User: The target is the general stress protein CsbD from Chryseobacterium, possibly just one domain: METNHNRPRIPFKITGDWKTQSKQLKEKFSVLTDWDLLFTEGKERELIEKVGNRLRKNREEVIDLLKYMNLSSI

The starting binder is a nanobody, numbered sequentially along its chain: QVQLQESGGGLVQAGGSLRLSCAASEHPVIYLVLGWFRQAPGKEREFVAAISASGGSTYYADSVKGRFTISRDNAKRTQYLQMSSLKPEDTAVYYCAAKLPGPLSSREEDYLYWGQGTQVTVSS

Modelled complex:
């Protein structure tokens, strides 16, 4: 049992316009398919895993990518 | 989009030290992998070092291991290359670069954004 460090990480949430963000991802990474980017609210983990598997990125790298794309979408 | 600008280059004696900085124009750079490359006259541009977005992972070319340290300060949107024990062979134009999140990479084609370079000259 770990020590009593009760500091849960805040779960990553997709915010903003996913339709626009996913289009930009496909433009940057042509290997991504509409299947890879299919997202249902609350299913962020599954999306992260699919994108990570396709792009050979771990969870942290995918989250950083999604944050980057969100801030750069304008 | 992301614009990078190196500074801190100059003339230094062999055995000396120099710290290069690379400032980024926009906040989203804090999520990118950052790196340094260099190009000596008449040679191809070669990898020097890379650092993960968090700063938790680094990767160095063999020729600079133990002498150069890459770091970043995301609050300032700036990365650094601390160069020590400099040799005349380190003379080159040094470029900072950024790539989309992913594994650290020594391949220049993986990097999307590039600075314009800063000259480092190491005299014997």
């Amino acid at each position: 049992m770990e020590t009593n460090h009760n500091r849960p990480r805040i779960p990553f949430k997709i915010t903003g316009d996913w339709k626009t963000q996913s289009k930009q991802l496909k433009e940057k990474f042509s290997v991504l398919t509409d299947w890879d980017l299919l997202f249902t609210e609350g299913k962020e983990r599954e999306l992260i895993e699919k994108v990570g598997n396709r792009l050979r990125k771990n969870r942290e790298e995918v989250i950083d990518l999604l944050k980057y794309m969100n801030l750069s979408s304008i | 989009q992301v614009q990078l600008q190196e500074s801190g280059g100059g003339l230094v004696q062999a055995g000396g030290s120099l710290r290069l900085s690379c400032a980024a124009s926009e906040h989203p750079v804090i999520y990118l992998v950052l790196g340094w490359f260099r190009q000596a006259p008449g040679k191809e541009r070669e990898f020097v070092a890379a650092i993960s977005a968090s700063g938790g992972s680094t990767y160095y070319a063999d020729s600079v291991k133990g002498r150069f340290t890459i770091s970043r300060d995301n609050a300032k949107r700036t990365q650094y290359l601390q160069m020590s024990s400099l040799k005349p062979e380190d003379t080159a134009v040094y470029y900072c670069a950024a790539k989309l999140p992913g594994p650290l990479s020594s391949r220049e084609e993986d990097y999307l954004y590039w600075g314009q370079g800063t000259q480092v000259t190491v005299s014997s």

Where is the site?

Advisor: It spans the target's helical residues Lys28, Glu61, Asp64, Leu65, Lys67, Tyr68 and Leu71, plus Phe29 and Lys57 in loops. Every structure and binding effect here is computed, not measured.

User: In the binder's CDR1, Tyr31 rests against target Asp64, Lys67, Tyr68 and Leu71. In CDR3, Pro101 contacts target Glu61, Asp64 and Leu65, and its backbone hydrogen-bonds to Lys57. How does Y31K+P101L compare with the starting design, our incumbent?

Advisor: Its predicted affinity is far lower, with no reliable pose. Both mutations remove broadly contacting rings, so either could be responsible.

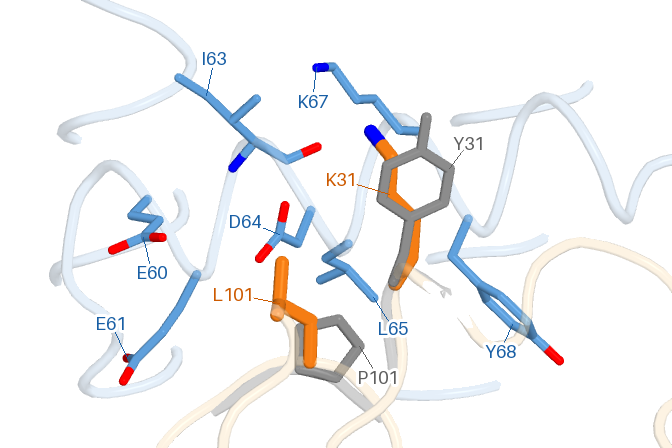
Y31K+P101L overlaid on the incumbent's pose near target Asp64 and Tyr68, with old side chains gray, new ones orange and target residues blue. The close-ups each come from a single predicted structure, whose polar contacts are dashed; the text counts only contacts that most of the models share.

User: Binder Leu32 leans on target Tyr68, while Ser54 and Leu112 graze target Glu60 and Lys28, respectively. Is the effect of Y31T+L32Y+S54R+L112H positive, negative or null?

Advisor: Strongly negative in the prediction, and the placement is uncertain. Threonine probably covers less surface than Tyr31, but four mutations cannot be disentangled.

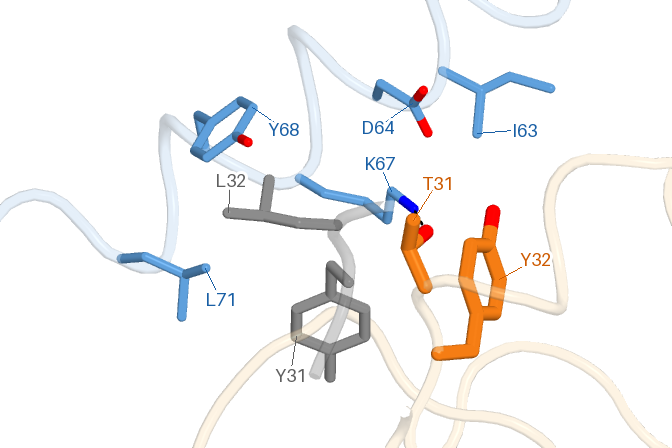
Y31T and L32Y beside target Asp64, Lys67, Tyr68 and Leu71.

User: Binder Ala53 brushes target Asp64, and binder Tyr113 hydrogen-bonds to target Tyr68. Does A53G+S54G+P101V+Y113R at least match the incumbent?

Advisor: No, it is predicted to fall far short, without a dependable pose. Losing Pro101 or Tyr113 may matter, as may two glycines loosening CDR2.

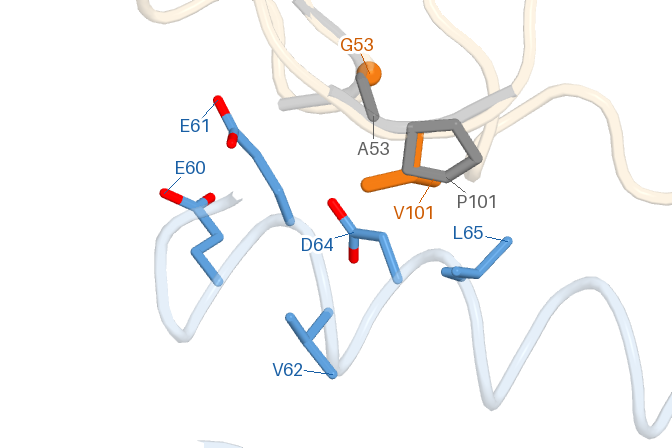
P101V and A53G overlaid on the incumbent's pose near target Glu61, Asp64 and Leu65.

User: Binder Ser52 has no lasting target contact, while Leu100 sits against target Lys28, Phe29 and Tyr68. Is binding better after S52N+L100M?

Advisor: Better, the prediction says, and this becomes the incumbent. Binder Met100 keeps the same three partners, and Asn52 grazes target Glu60. Flexible methionine may fit the aromatic patch more comfortably, though neither mutation is isolated.

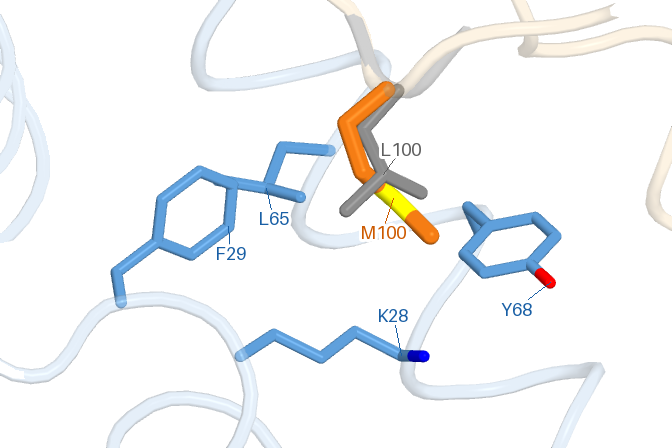
L100M among target Lys28, Phe29, Leu65 and Tyr68.

User: Imagine only P101L, replacing the binder proline that lies on target Glu61, Asp64 and Leu65. How does affinity compare?

Advisor: It is predicted to be much lower, with no settled pose. Leucine is also hydrophobic, so proline likely contributes a compact shape and a constrained backbone suited to the hydrogen bond with target Lys57.

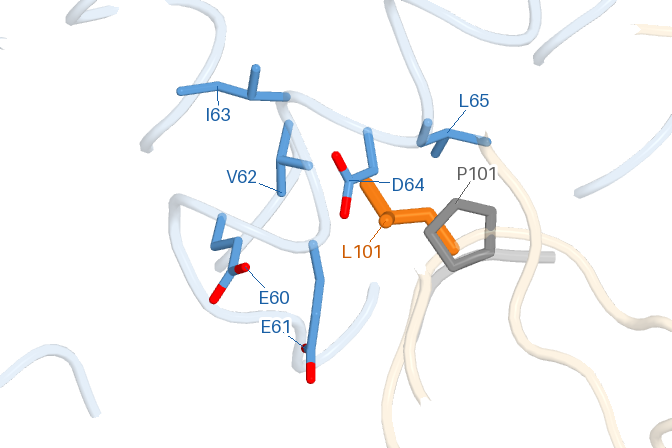
P101L overlaid on the incumbent's pose near target Glu61, Asp64 and Leu65.

User: Binder Gly102 only skims target Lys57 and Glu61. What effect does Y31M+G102Y have?

Advisor: A large negative one is predicted, with no trustworthy placement. Methionine lacks Tyr31's flat ring, and a tyrosine at 102 could crowd CDR3.

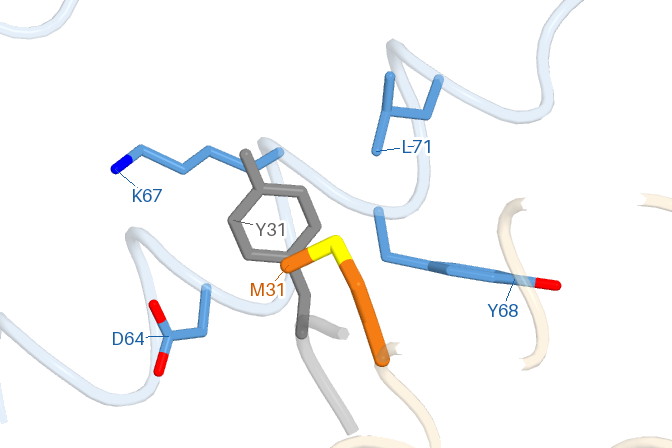
Y31M beside target Asp64, Lys67, Tyr68 and Leu71.

User: Does G102A, at that same lightly touching glycine, keep up with the incumbent?

Advisor: No, predicted binding falls well short and the pose is unreliable. The slight contacts don't explain this. Perhaps the loop needs a backbone conformation that glycine allows, or has no room for even a methyl group.

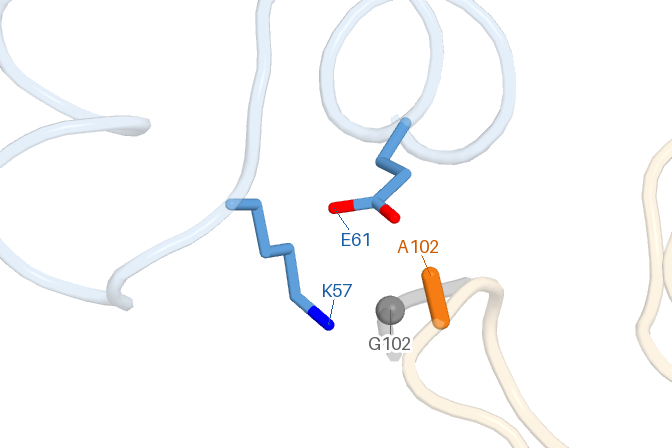
G102A near target Lys57 and Glu61.

User: Binder Leu32 contacts target Tyr68, and Pro103 brushes target Glu61. Does L32R+P103I improve binding?

Advisor: No, it is predicted to be much worse, with no clear pose. Arginine brings charge to a hydrophobic contact, though the mutation at 103 may contribute.

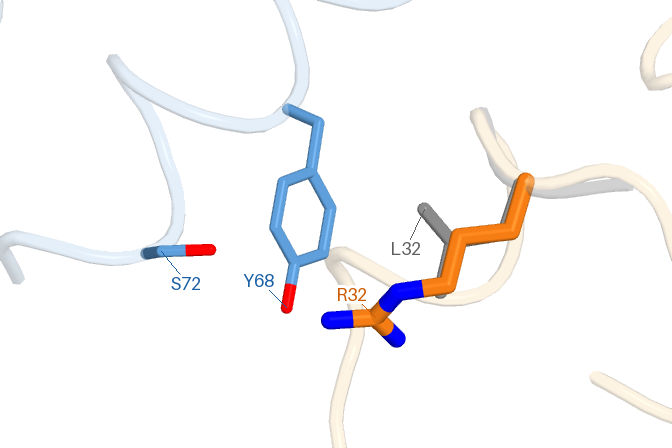
L32R overlaid on the incumbent's pose near target Tyr68 and Ser72.

User: Y31T+A53V+P103Y+Y113H replaces two binder tyrosines contacting target Tyr68 and two marginal contacts. How does its affinity compare?

Advisor: Far lower, as modelled, and the placement is unresolved. Losing both tyrosines plausibly weakens the hold on target Tyr68, but no single cause is established.

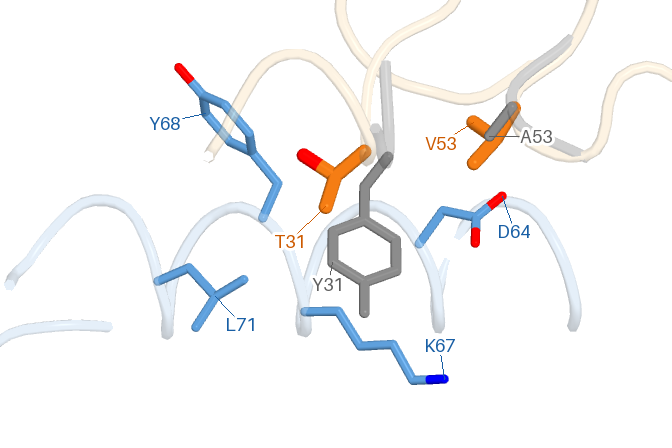
Y31T and A53V overlaid on the incumbent's pose near target Asp64, Lys67, Tyr68 and Leu71.

User: Binder Pro28, in CDR1, lies against target Tyr68 and Leu71. Is P28L+Y31H+P101F+Y113S positive, negative or null?

Advisor: Sharply negative by prediction, with no credible pose. Four interface residues change together, including Pro101, whose replacement alone can be enough.

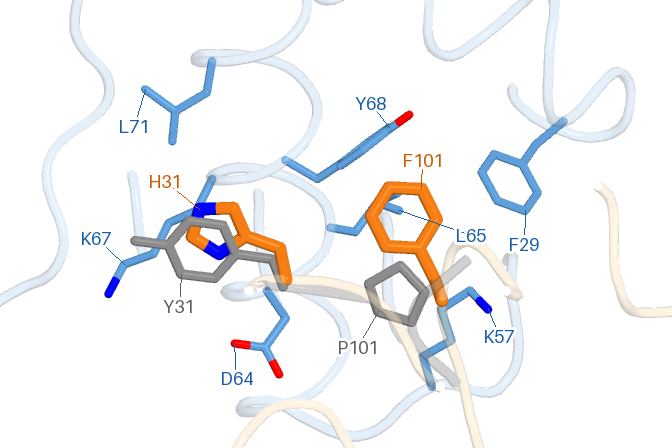
P101F and Y31H overlaid on the incumbent's pose near target Asp64, Leu65 and Tyr68.

User: Binder Tyr31 and Pro101 both touch target Asp64. Is Y31H+P101D at least as good as the incumbent?

Advisor: No, it is expected to bind far less well and has no secure placement. Besides removing the proline, it may put aspartate against the target's like-charged Glu61 and Asp64.

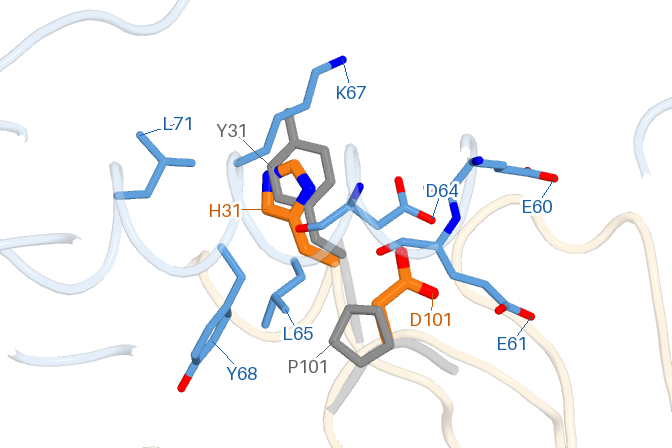
P101D and Y31H overlaid on the incumbent's pose near target Glu61, Asp64 and Tyr68.

User: L32I swaps the binder leucine on target Tyr68 for its isomer. Is binding better?

Advisor: No, the prediction is much worse, and the pose is doubtful. Size and hydrophobicity barely change, so shape probably matters: isoleucine branches closer to the backbone.

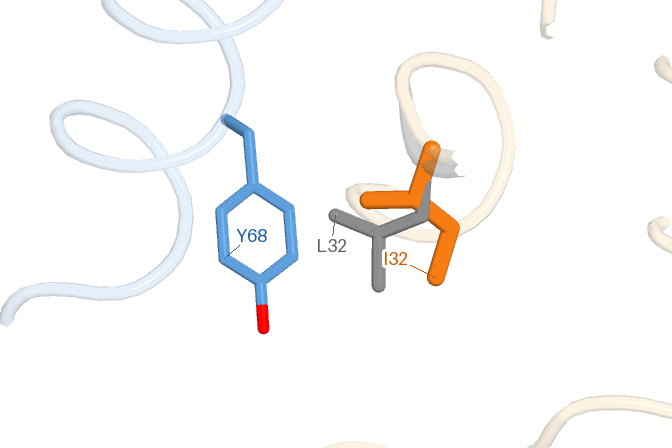
L32I beside target Tyr68.

User: P28L+L32F+A53V+Y113F changes three binder contacts with target Tyr68 and a faint one with Asp64. Where does affinity land?

Advisor: Much lower in the prediction, without a convincing pose. Phenylalanine lacks Tyr113's hydrogen-bonding hydroxyl, but replacing Leu32 could suffice.

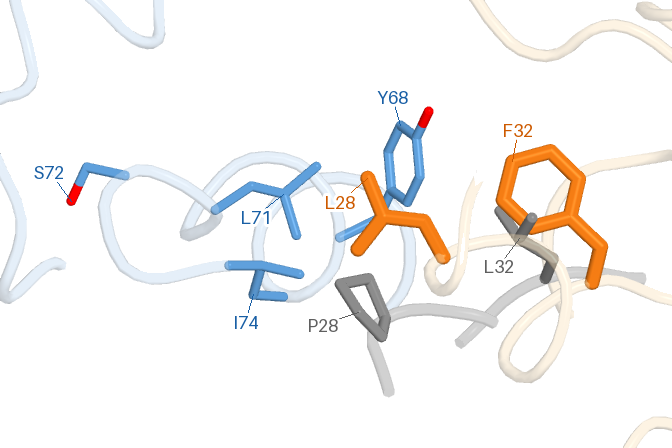
P28L and L32F near target Tyr68 and Leu71.

User: In the incumbent, binder Leu112 of CDR3 makes no persistent target contact. What is the effect of L112E?

Advisor: Positive, as computed, making this the incumbent. Binder Glu112 forms a salt bridge with target Lys28. That charge pairing, unavailable to leucine, likely explains the gain.

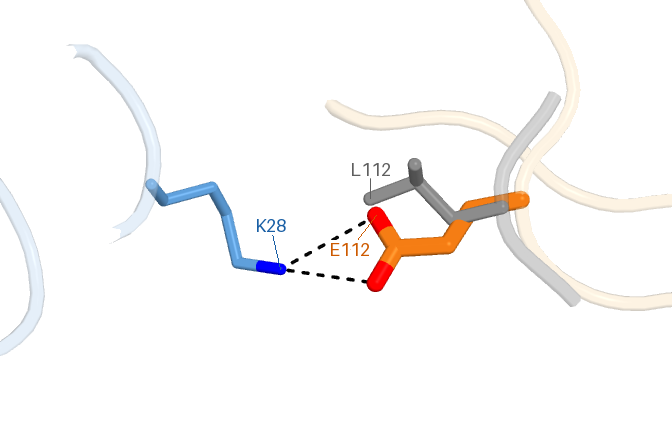
L112E beside target Lys28.

User: Binder Pro101 and Tyr113 hydrogen-bond to target Lys57 and Tyr68, respectively. Does P101A+Y113Q match the incumbent?

Advisor: No, it falls far short in predicted binding, with no firm placement. Alanine lacks proline's constraint and glutamine may not reproduce the tyrosine's bond; their shares are unknown.

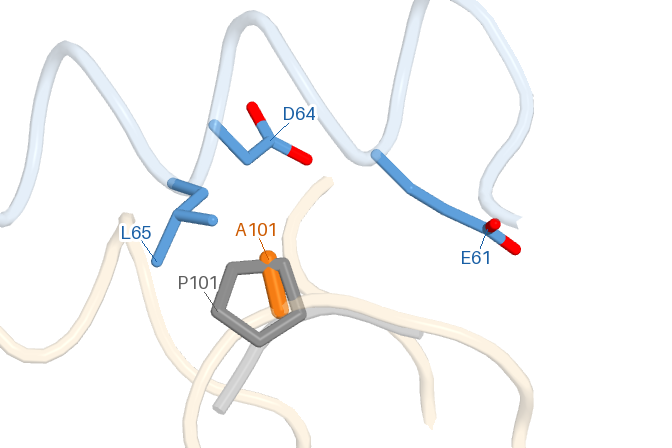
P101A overlaid on the incumbent's pose near target Glu61, Asp64 and Leu65.

User: Binder Pro28 contacts target Tyr68 and Leu71, Pro103 grazes target Glu61, and Gly56 and Asp110 have no stable contacts. Is binding better after P28A+G56S+P103K+D110E?

Advisor: Yes, it is predicted to be better, and this mutant takes over. Binder Ala28 keeps both partners, Lys103 only grazes target Glu61, and Ser56 and Glu110 still make no regular contact. Lysine might suit the acidic surface nearby, but the contacts don't explain the gain or single out a mutation.

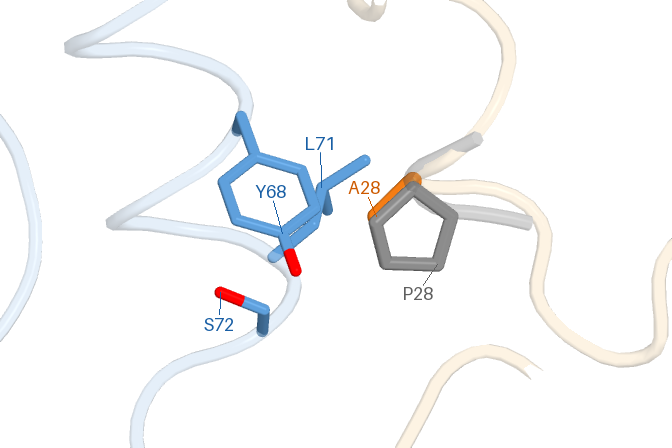
P28A near target Tyr68, Leu71 and Ser72.

User: Which design is best overall?

Advisor: The one carrying P28A+S52N+G56S+L100M+P103K+D110E+L112E, with a confidently modelled interface and far better predicted binding than the start: QVQLQESGGGLVQAGGSLRLSCAASEHAVIYLVLGWFRQAPGKEREFVAAINASGSSTYYADSVKGRFTISRDNAKRTQYLQMSSLKPEDTAVYYCAAKMPGKLSSREEEYEYWGQGTQVTVSS

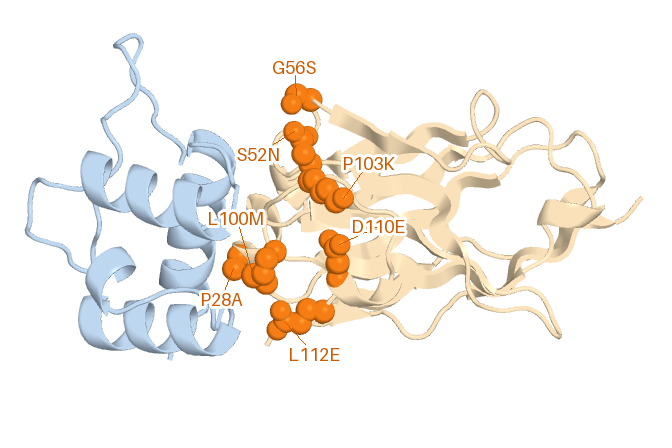
The final complex, target pale blue and binder pale orange, with side chains that differ from the start as orange spheres.

User: What does this target want from a binder?

Advisor: The predictions favor surrounding target Tyr68 with a compact residue at binder position 28, leucine at 32, a hydrophobic chain such as methionine at 100, and tyrosines at 31 and 113. Tyr31 offers a broad face and Tyr113 a hydrogen bond, though neither is ever mutated alone. They also favor binder Pro101 against the target's helix, Gly102 next to it, and glutamate at 112 to pair with target Lys28.

They argue against replacing binder Leu32, Pro101 or Gly102, where even a modest single substitution brings a large predicted loss. Binder positions 52, 56, 103 and 110, at or beyond the interface's edge, appear more open to change.